# Side-chain swaps in a minibinder against a bacterial immunoglobulin-like domain

The target is an immunoglobulin-like domain (BIg)-containing protein from Gammaproteobacteria.

Target sequence: NYLSCSGNEMVANVEVSTDHDVSVGTQAQAKVGDTIVMTVRTINSLNNIPVPFTAFTITKGMGYNRAGQVSGFDDPSSGAITMDNTQYGTSQSSKVYAGITDARGVATVEIKQPQGVGLKTVLSVTPVNSYLPNTVNYNVIFTTP

Starting minibinder sequence: SSEEEESGGGMTAKLAIRVISQLSRYLAKEKSKEAEEVVIEILKKMIKAFLKSKGKGKGSVVNALRKMAKEYRKKYPKLYKAIKKMIKEIKQ

A model of the two together, with the target as the first chain:
């Protein structure tokens, strides 16, 4: 009854935006201490209709400070970038943020660097229910006030 | 009822079962050590939404969770334990 030969019918795309976009769909920037609200929408890739209650993950890449040092994954005191007030992607933890969209295919994720020297990272948003996942890579930049 | 002005659908039993099926498929494919934690986290969020909806079909959701727990008892003991806890929450 499930027709696996039509894998595209089971592919949910994610569309990502934030309230701090510098470049829509690709880059957001805020000051350390501010909150970026990321909106994740899960949509059917064939007809662009929202797909409710669809799981997705967000993987955080390495953080860089203004001096070019790799930080934020291994140094909690540097104010590592959080998602919904939880730190992800430390060198001692490969935690992946896991979310699920609501009845309208929408989820929000609060992204913040609470303190420290501003970091840059990449957030890779991927739907869980995809045979060929369409990952959206979002550059997130926190600047030091 | 101050916050029930929303006319949108809630997490129904059918949708919850669909999420459980999606996560079982994900576990079958995913090789990373984080897969178990991802599934546990999504299930927690799903169960919270399901219970908030106060909808019908608790028995069907429990049955789907039991099947998942039985299938992964040996391979994913943390998931097994988390599912047992979720079933208790649904039944209360």
């Amino acid at each position: 009854n499930y027709l696996s030969c039509s894998g595209n019918e089971m592919v949910a795309n994610v569309e990502v935006s934030t309230d701090h976009d510098v470049s829509v769909g690709t880059q957001a920037q805020a000051k350390v201490g501010d909150t970026i609200v990321m909106t994740v929408r899960t949509i059917n890739s064939l007809n662009n209709i929202p797909v409710p209650f669809t799981a997705f993950t967000i993987t955080k890449g390495m953080g860089y400070n203004r001096a070019g040092q790799v930080s934020g994954f291994d140094d909690p005191s540097s104010g590592a970038i959080t998602m919904d007030n939880t730190q992800y992607g430390t060198s001692q933890s490969s935690k992946v943020y896991a979310g699920i969209t609501d009845a309208r295919g929408v989820a929000t994720v609060e992204i913040k660097q609470p303190q420290g020297v501003g970091l840059k990272t990449v957030l890779s948003v991927t739907p869980v229910n995809s045979y060929l996942p369409n990952t959206v890579n979002y550059n997130v930049i926190f600047t030091t006030p | 009822s101050s916050e029930e002005e929303e006319s949108g659908g809630g997490m129904t039993a059918k949708l919850a079962i669909r999420v459980i099926s999606q996560l079982s498929r994900y576990l079958a494919k995913e090789k990373s050590k984080e897969a178990e934690e991802v599934v546990i986290e999504i299930l927690k969020k799903m169960i919270k939404a399901f219970l908030k909806s106060k909808g019908k079909g608790k028995g069907s959701v429990v049955n789907a969770l039991r099947k998942m727990a039985k299938e992964y008892r040996k391979k994913y003991p943390k998931l097994y334990k988390a599912i047992k806890k979720m079933i208790k929450e649904i039944k209360q």

Every structure and binding outcome here is predicted from a model of the interface, not measured.

Candidate 1. Q22I + E34L + E41I comes out behind the starting design in the prediction. In the binder's first helix, Gln22 rests against the target's Asn129, whereas Ile22 only grazes it. In the second helix, Leu34 settles against the target's Ser94 and Val96, and Ile41 against Ala98, where the original glutamates made only faint contact. The extra hydrophobic contact does not yield a net gain. Losing a polar partner for Asn129 may be the cost, but the three swaps cannot be judged separately.

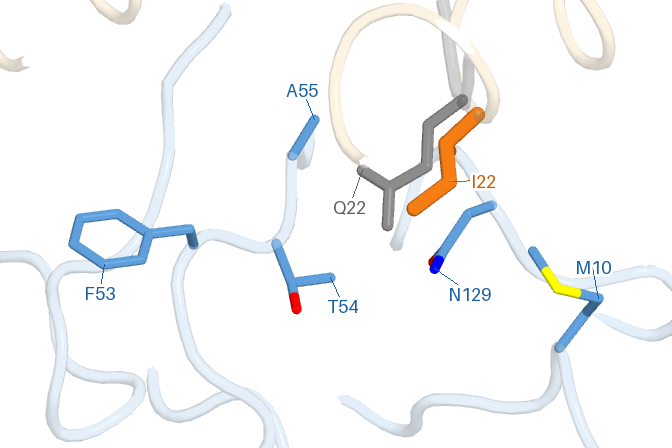
The Q22I swap near the target's Phe53, Thr54, Ala55 and Asn129, with the old side chain in gray, the new one in orange and target residues in blue. Throughout, dashed lines are the polar contacts of just the one model drawn; the discussion ignores those that don't recur across predictions.

Candidate 2. R25Y + Y26G + I42M is predicted to bind far worse than the starting design. The model cannot place this binder reliably, so only the old contacts offer clues. In the first helix, Arg25 has no stable partner on the target, but Tyr26 lies against Val128; in the second, Ile42 covers the target's Ala55 and Ala98. Glycine removes the aromatic ring and tends to weaken a helix, while methionine may be too long for its spot. Either could contribute.

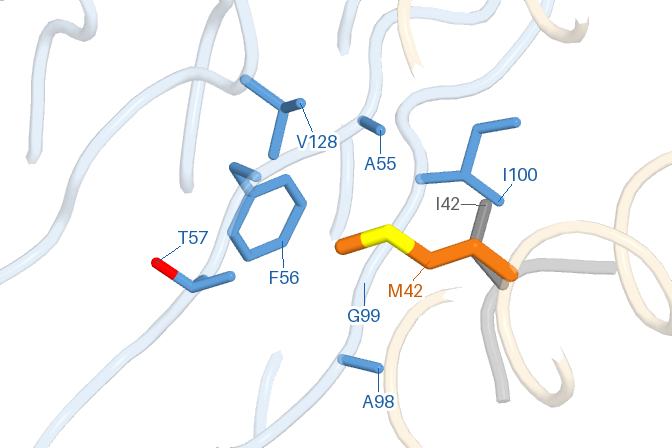
The I42M swap, shown with the target's Ala55, Thr57, Ala98 and Ile100.

Candidate 3. K70N leaves predicted binding about level with the starting design. Position 70 is in the binder's third helix, and neither lysine nor asparagine makes lasting contact with the target. Removing a positive charge away from the interface appears to matter little, and the swap is not kept.

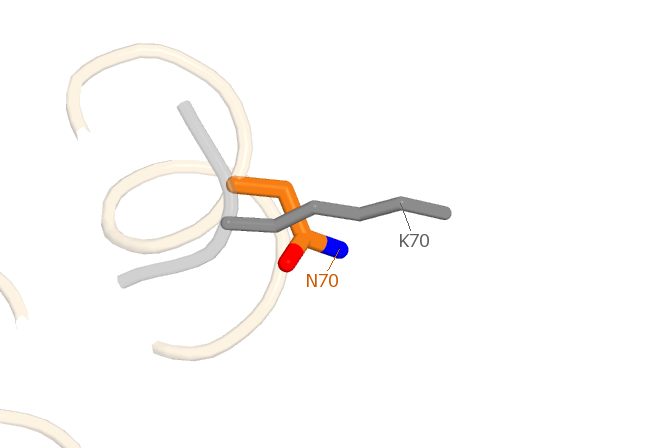
The K70N swap, with no target residue near enough to be drawn.

Candidate 4. R18F + R25V + Y26R falls far behind the starting design in the prediction. All three swaps lie in the first helix, and no dependable binding arrangement emerges. Originally, the binder's Arg18 donates a hydrogen bond to the backbone of the target's Pro52, which a phenylalanine side chain cannot do. Arginine at 26 also puts a charge where an aromatic ring met the target's hydrophobic Val128. These are plausible liabilities, though the loss cannot be assigned to any one swap.

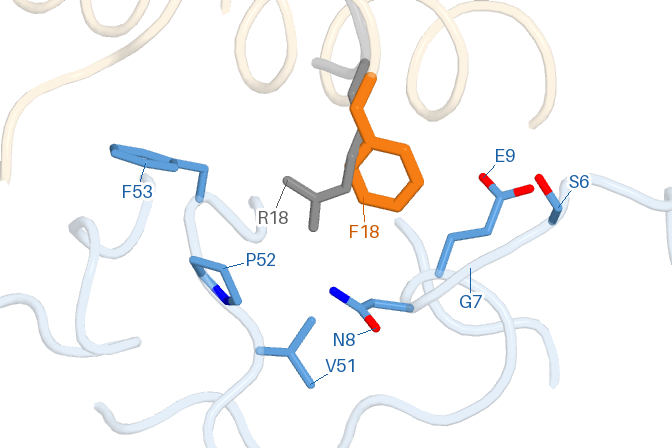
The R18F swap, shown with the target's Glu9, Val51, Pro52 and Phe53.

Candidate 5. With S32T, predicted binding is essentially unchanged from the starting design. The residue sits in the loop between the binder's first two helices and does not engage the target before or after. Threonine keeps the hydroxyl and adds a methyl group that finds nothing on the target to touch. The starting design stays in place.

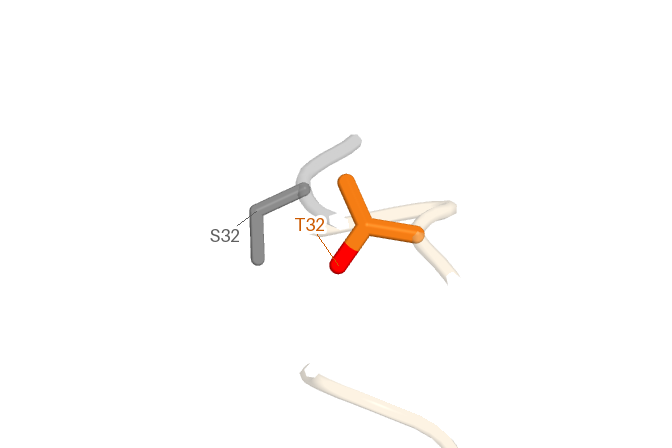
The S32T swap, which has no target residue close enough to show.

Candidate 6. V38M is predicted to bind far worse than the starting design. Val38, in the binder's second helix, nestles among Thr57, Val96 and Ala98 on the target's strands and an adjoining loop. With methionine there, the model no longer finds a trustworthy placement. Because this swap comes alone, the loss belongs to position 38. Both residues are hydrophobic, so the likely issue is shape: compact valine fits where a longer chain may hold the helix away from the target.

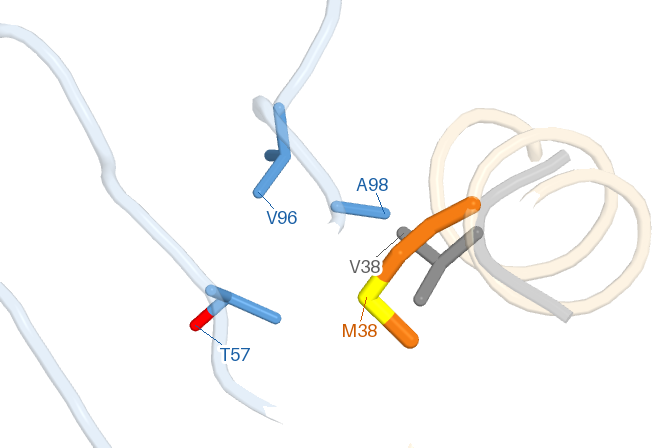
The V38M swap, shown with the target's Thr57, Val96 and Ala98.

Candidate 7. E5I + Q22D + K56R comes out ahead of the starting design in the prediction. Positions 5 and 56 are in binder loops and have no stable target contact with either their old or new side chains. Asp22 keeps the contact that Gln22 had with the target's Asn129, using a shorter, negatively charged side chain. That may suit this polar neighbor, but the contacts do not really explain the gain, and no swap is isolated. All three are carried forward, making this the best design so far.

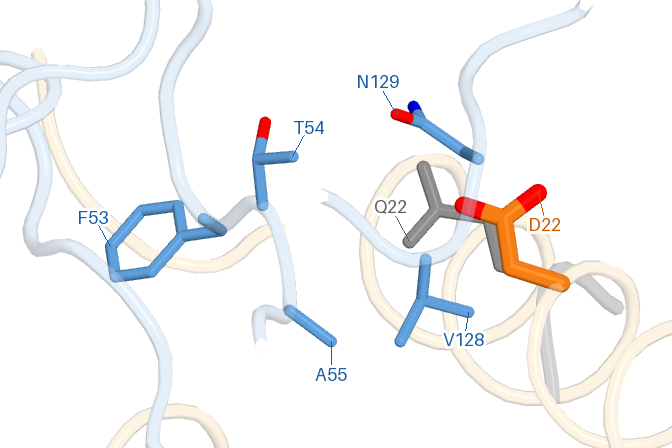
The Q22D swap, shown with the target's Phe53, Ala55, Val128 and Asn129.

Candidate 8. K45V drops far behind the best design so far in the prediction. Lys45, in the binder's second helix, does two jobs: its amino group hydrogen-bonds to the backbone of the target's Ala98, and its carbon chain lies along Ile100. Valine cannot make that bond and only brushes Ile100. The binder's Arg18 gains hydrogen bonds to the backbone of the target's Pro52 and Phe53, but these do not make up the loss. Position 45 seems to need both reach and a polar tip.

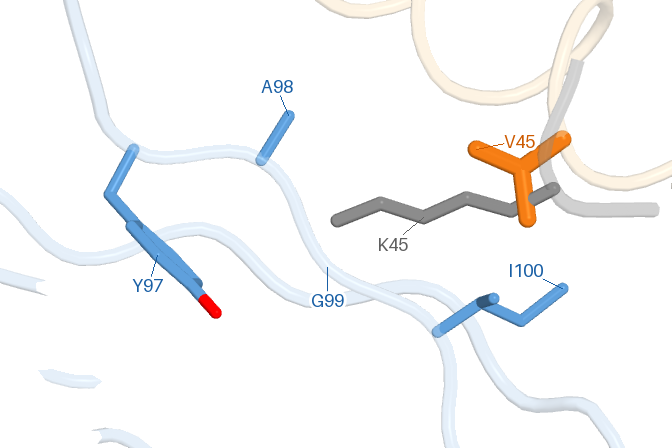
The K45V swap, shown with the target's Tyr97, Ala98, Gly99 and Ile100.

Candidate 9. For R18M + D22M + Y26T, predicted binding is far worse than for the best design so far. The new contacts are too uncertain to read. Before the swaps, the binder's Arg18 lightly touches the target's Met10 and Asn129, Asp22 rests on Asn129, and Tyr26 meets Val128. These positions line one face of the first helix. Replacing two charged residues with methionine and shrinking the aromatic ring to threonine probably spoils that face's match to the target loop.

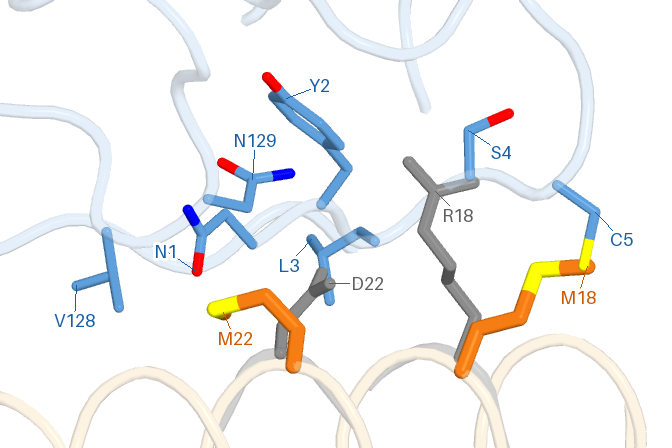
The R18M and D22M swaps, shown with the target's residues Asn1 to Cys5, Val128 and Asn129.

Candidate 10. M11F + Y26W + E34K lands far behind the best design so far in the prediction. Phe11, in a binder loop, still contacts the target's Phe53, and Trp26 still contacts Val128. Lys34 remains against the target's Ser94 but lacks the hydrogen bond that Glu34 makes to it in the best design so far. The binder also shifts on the target. The bulkier rings or the reversed charge may be responsible; either way, keeping the same neighbors does not guarantee the same fit.

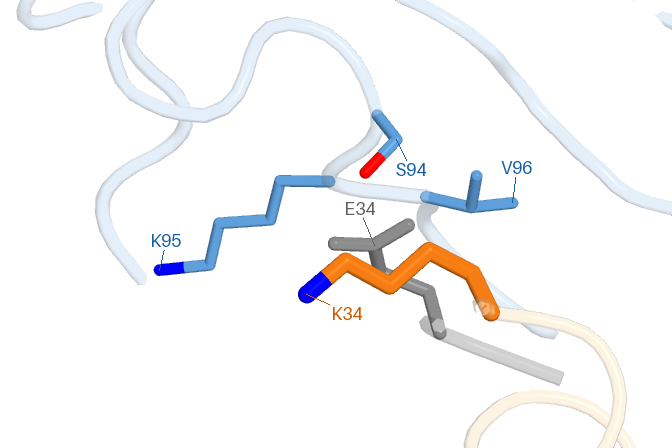
The E34K swap, shown with the target's Ser94, Lys95 and Val96.

Candidate 11. Y26F + V38P + I42Q is predicted to bind far worse than the best design so far. The model gives no reliable complex. Phenylalanine removes only the hydroxyl from the binder residue facing the target's Val128, but the other swaps are chemically harsher. Proline at 38 can distort the second helix where valine met the target's Val96 and Ala98, and glutamine at 42 brings a polar amide to the nonpolar Ala55 and Ala98. The result therefore says little about whether the tyrosine hydroxyl matters.

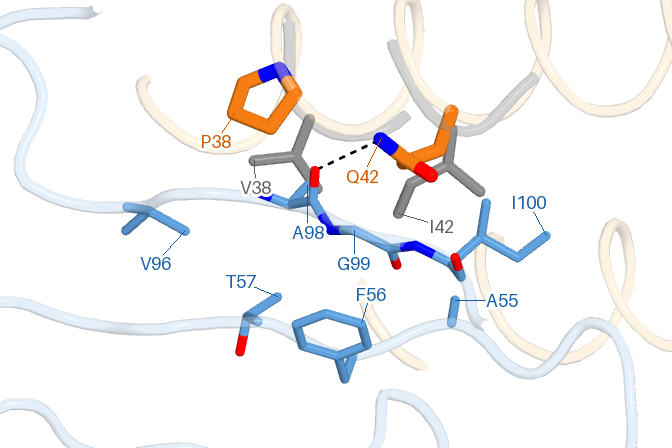
The I42Q and V38P swaps, shown with the target's Ala55, Thr57, Val96, Ala98 and Ile100.

Candidate 12. The prediction puts M11F + R18H + D22L far behind the best design so far. Again the binder's position is uncertain. The swaps replace flexible Met11 with a rigid ring beside the target's Phe53, shorten the side chain at 18, and put a hydrophobic leucine where Asp22 met the target's Asn129. Isoleucine, methionine and leucine at 22 have now each appeared in a losing candidate. This suggests a polar preference there, although other swaps accompanied all of them.

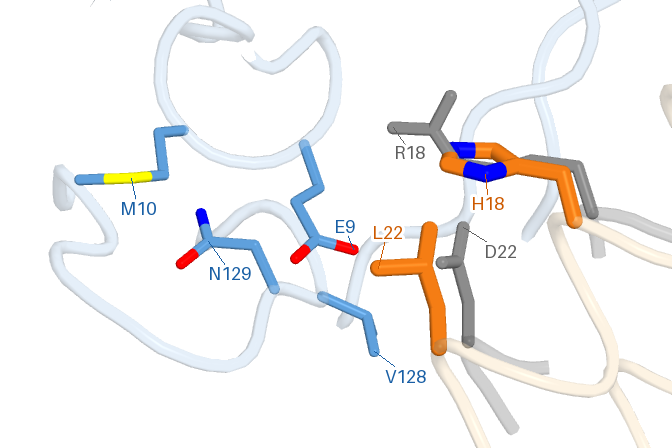
The R18H and D22L swaps, shown with the target's Glu9, Met10, Val128 and Asn129.

Candidate 13. I42V is predicted to bind better than the best design so far. Ile42 lies against the target's Ala55 and Ala98; valine, one carbon smaller, lies against Ala55 and Ile100. Elsewhere, the binder's Arg18 gains hydrogen bonds to the backbone of the target's Pro52 and Phe53, while Glu34 loses its bond to Ser94. A smaller nonpolar side chain may let the second helix seat more comfortably on the target's strands. The gain belongs to this single swap, which joins the best design so far.

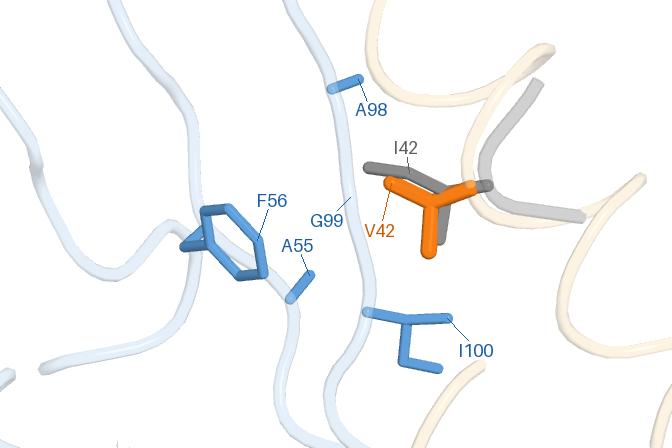
The I42V swap, shown with the target's Ala55, Ala98, Gly99 and Ile100.

Candidate 14. E30N makes no real difference to predicted binding relative to the best design so far. Position 30 lies late in the binder's first helix, where neither glutamate nor asparagine holds a contact with the target. The negative charge seems dispensable, and the swap is not carried forward.

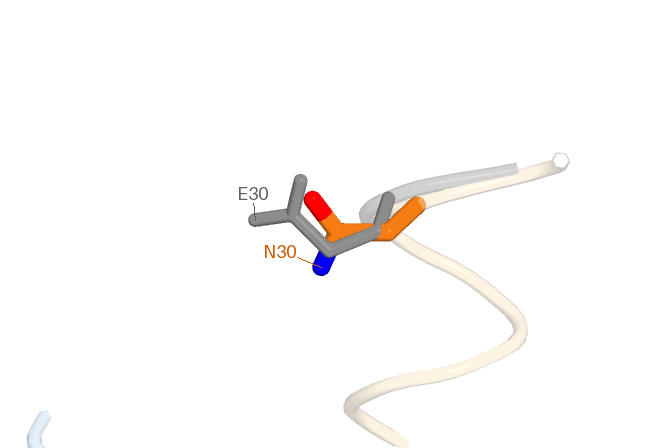
The E30N swap, with no target residue within drawing range.

Candidate 15. L15Q roughly ties with the best design so far in the prediction. Leu15, in the binder's first helix, leans on the target's Phe53, and glutamine does the same. Its methylene groups or flat amide can plausibly cover the ring about as well as leucine does. This interface position thus tolerates a polar residue, but with no gain, Leu15 stays.

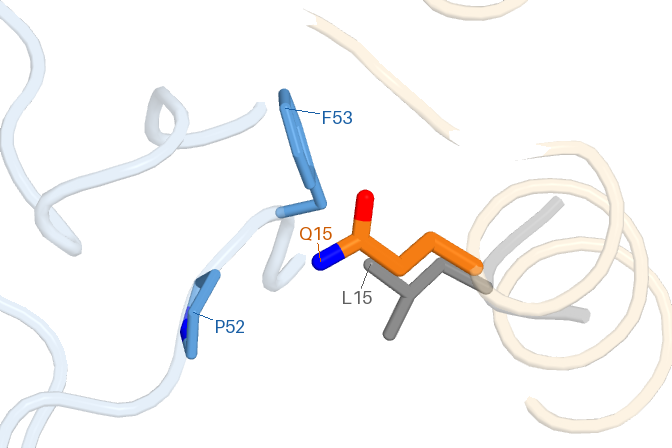
The L15Q swap, shown with the target's Pro52 and Phe53.

Candidate 16. V38P + E41A + V42E comes out far behind the best design so far in the prediction. All three swaps are in the second helix, and the model cannot settle on a placement. Glu41 only skims the target's Ala98, so alanine there removes little direct contact. The likelier problems are proline in place of the valine that meets the target's Thr57, Val96 and Ala98, and a charged glutamate at 42 facing the nonpolar Ala55 and Ile100.

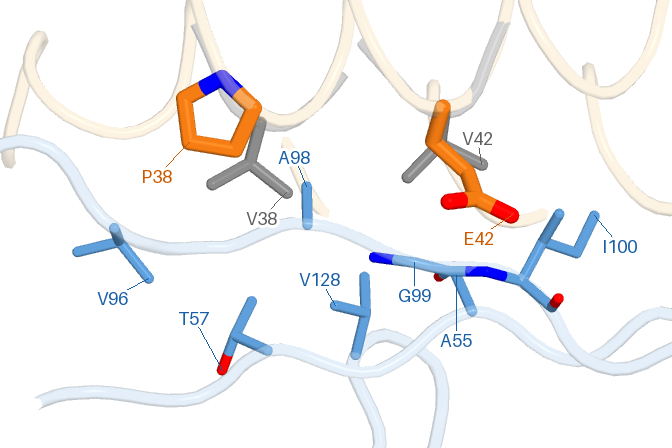
The V42E and V38P swaps laid onto the earlier design's pose, with the target's Ala55, Thr57, Val96, Ala98 and Ile100.

Candidate 17. L15H + V42A + A49M moves ahead of the best design so far in the prediction. His15 keeps the contact with the target's Phe53. Ala42 only grazes the target's Ala55 and Ala98, giving up valine's firmer contact with Ala55 and Ile100. Farther along the second helix, Met49 reaches the target's Phe53 and Ile100, where alanine had no lasting contact. The binder's Met46 also comes to rest on Ile100, while its Arg25 loses a salt bridge to the target's Glu9. Broader hydrophobic coverage of Phe53 and Ile100 is a plausible source of the gain, though no swap is isolated. All three are kept.

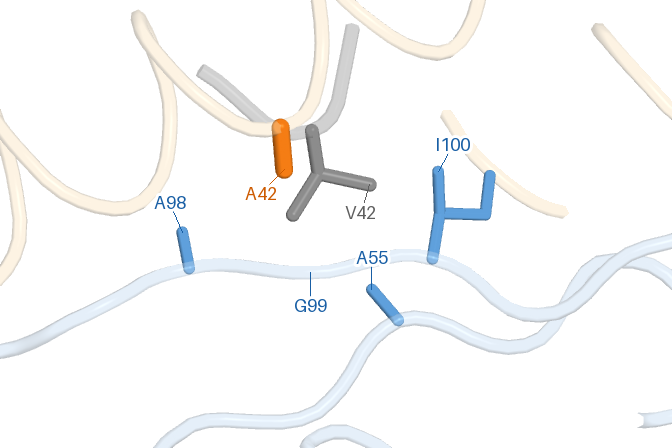
The V42A swap, shown with the target's Ala55, Ala98, Gly99 and Ile100.

Candidate 17 is the best design overall and is predicted to bind far better than the start, with a confidently modelled interface. Relative to the starting sequence, it carries E5I + L15H + Q22D + I42A + A49M + K56R.

Final minibinder sequence: SSEEIESGGGMTAKHAIRVISDLSRYLAKEKSKEAEEVVIEALKKMIKMFLKSKGRGKGSVVNALRKMAKEYRKKYPKLYKAIKKMIKEIKQ

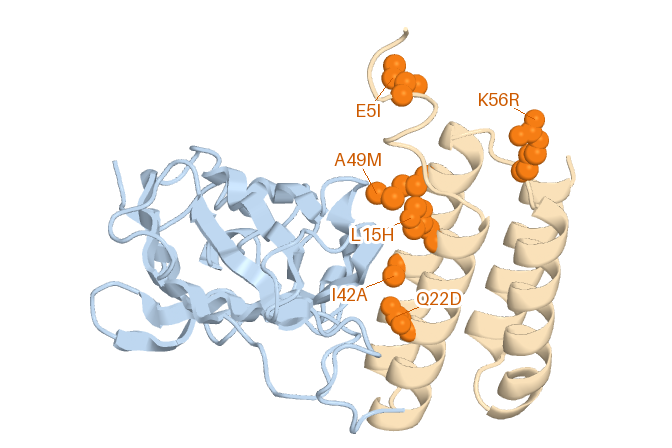
The whole final complex, with the target in pale blue, the binder in pale orange and the side chains that differ from the start as orange spheres.

The predictions favor a binder that covers the target's Phe53 and Ile100 with mostly hydrophobic side chains. Here that falls to the binder's Met11, Val19, Met46 and Met49, helped by position 15, which accepts leucine, glutamine or histidine. Where the second helix crosses the target's strands, they favor compact nonpolar residues: valine at 38, and valine or, alongside the other final swaps, alanine at 42.

Long hydrogen-bond donors complete the fit. In the final model, the binder's Lys45 bonds to the target's Tyr97 and the backbone of Ala98 while lying along Ile100. Arg18 bonds to the backbone of the target's Pro52 and Phe53, and Lys29 to that of Ser130. On weaker evidence, since neither position was changed alone, the predictions also favor a polar residue at 22 beside the target's Asn129 and tyrosine at 26 against Val128.

The clearest things to avoid are a longer side chain such as methionine at 38 and a short hydrophobic one at 45. Proline at 38, long or polar residues at 42, hydrophobic residues at 22 and replacements for Arg18 or Tyr26 also fare poorly in the predictions, though always in combination with other swaps. Single swaps away from the interface, at 30, 32 and 70, leave predicted binding much as it was.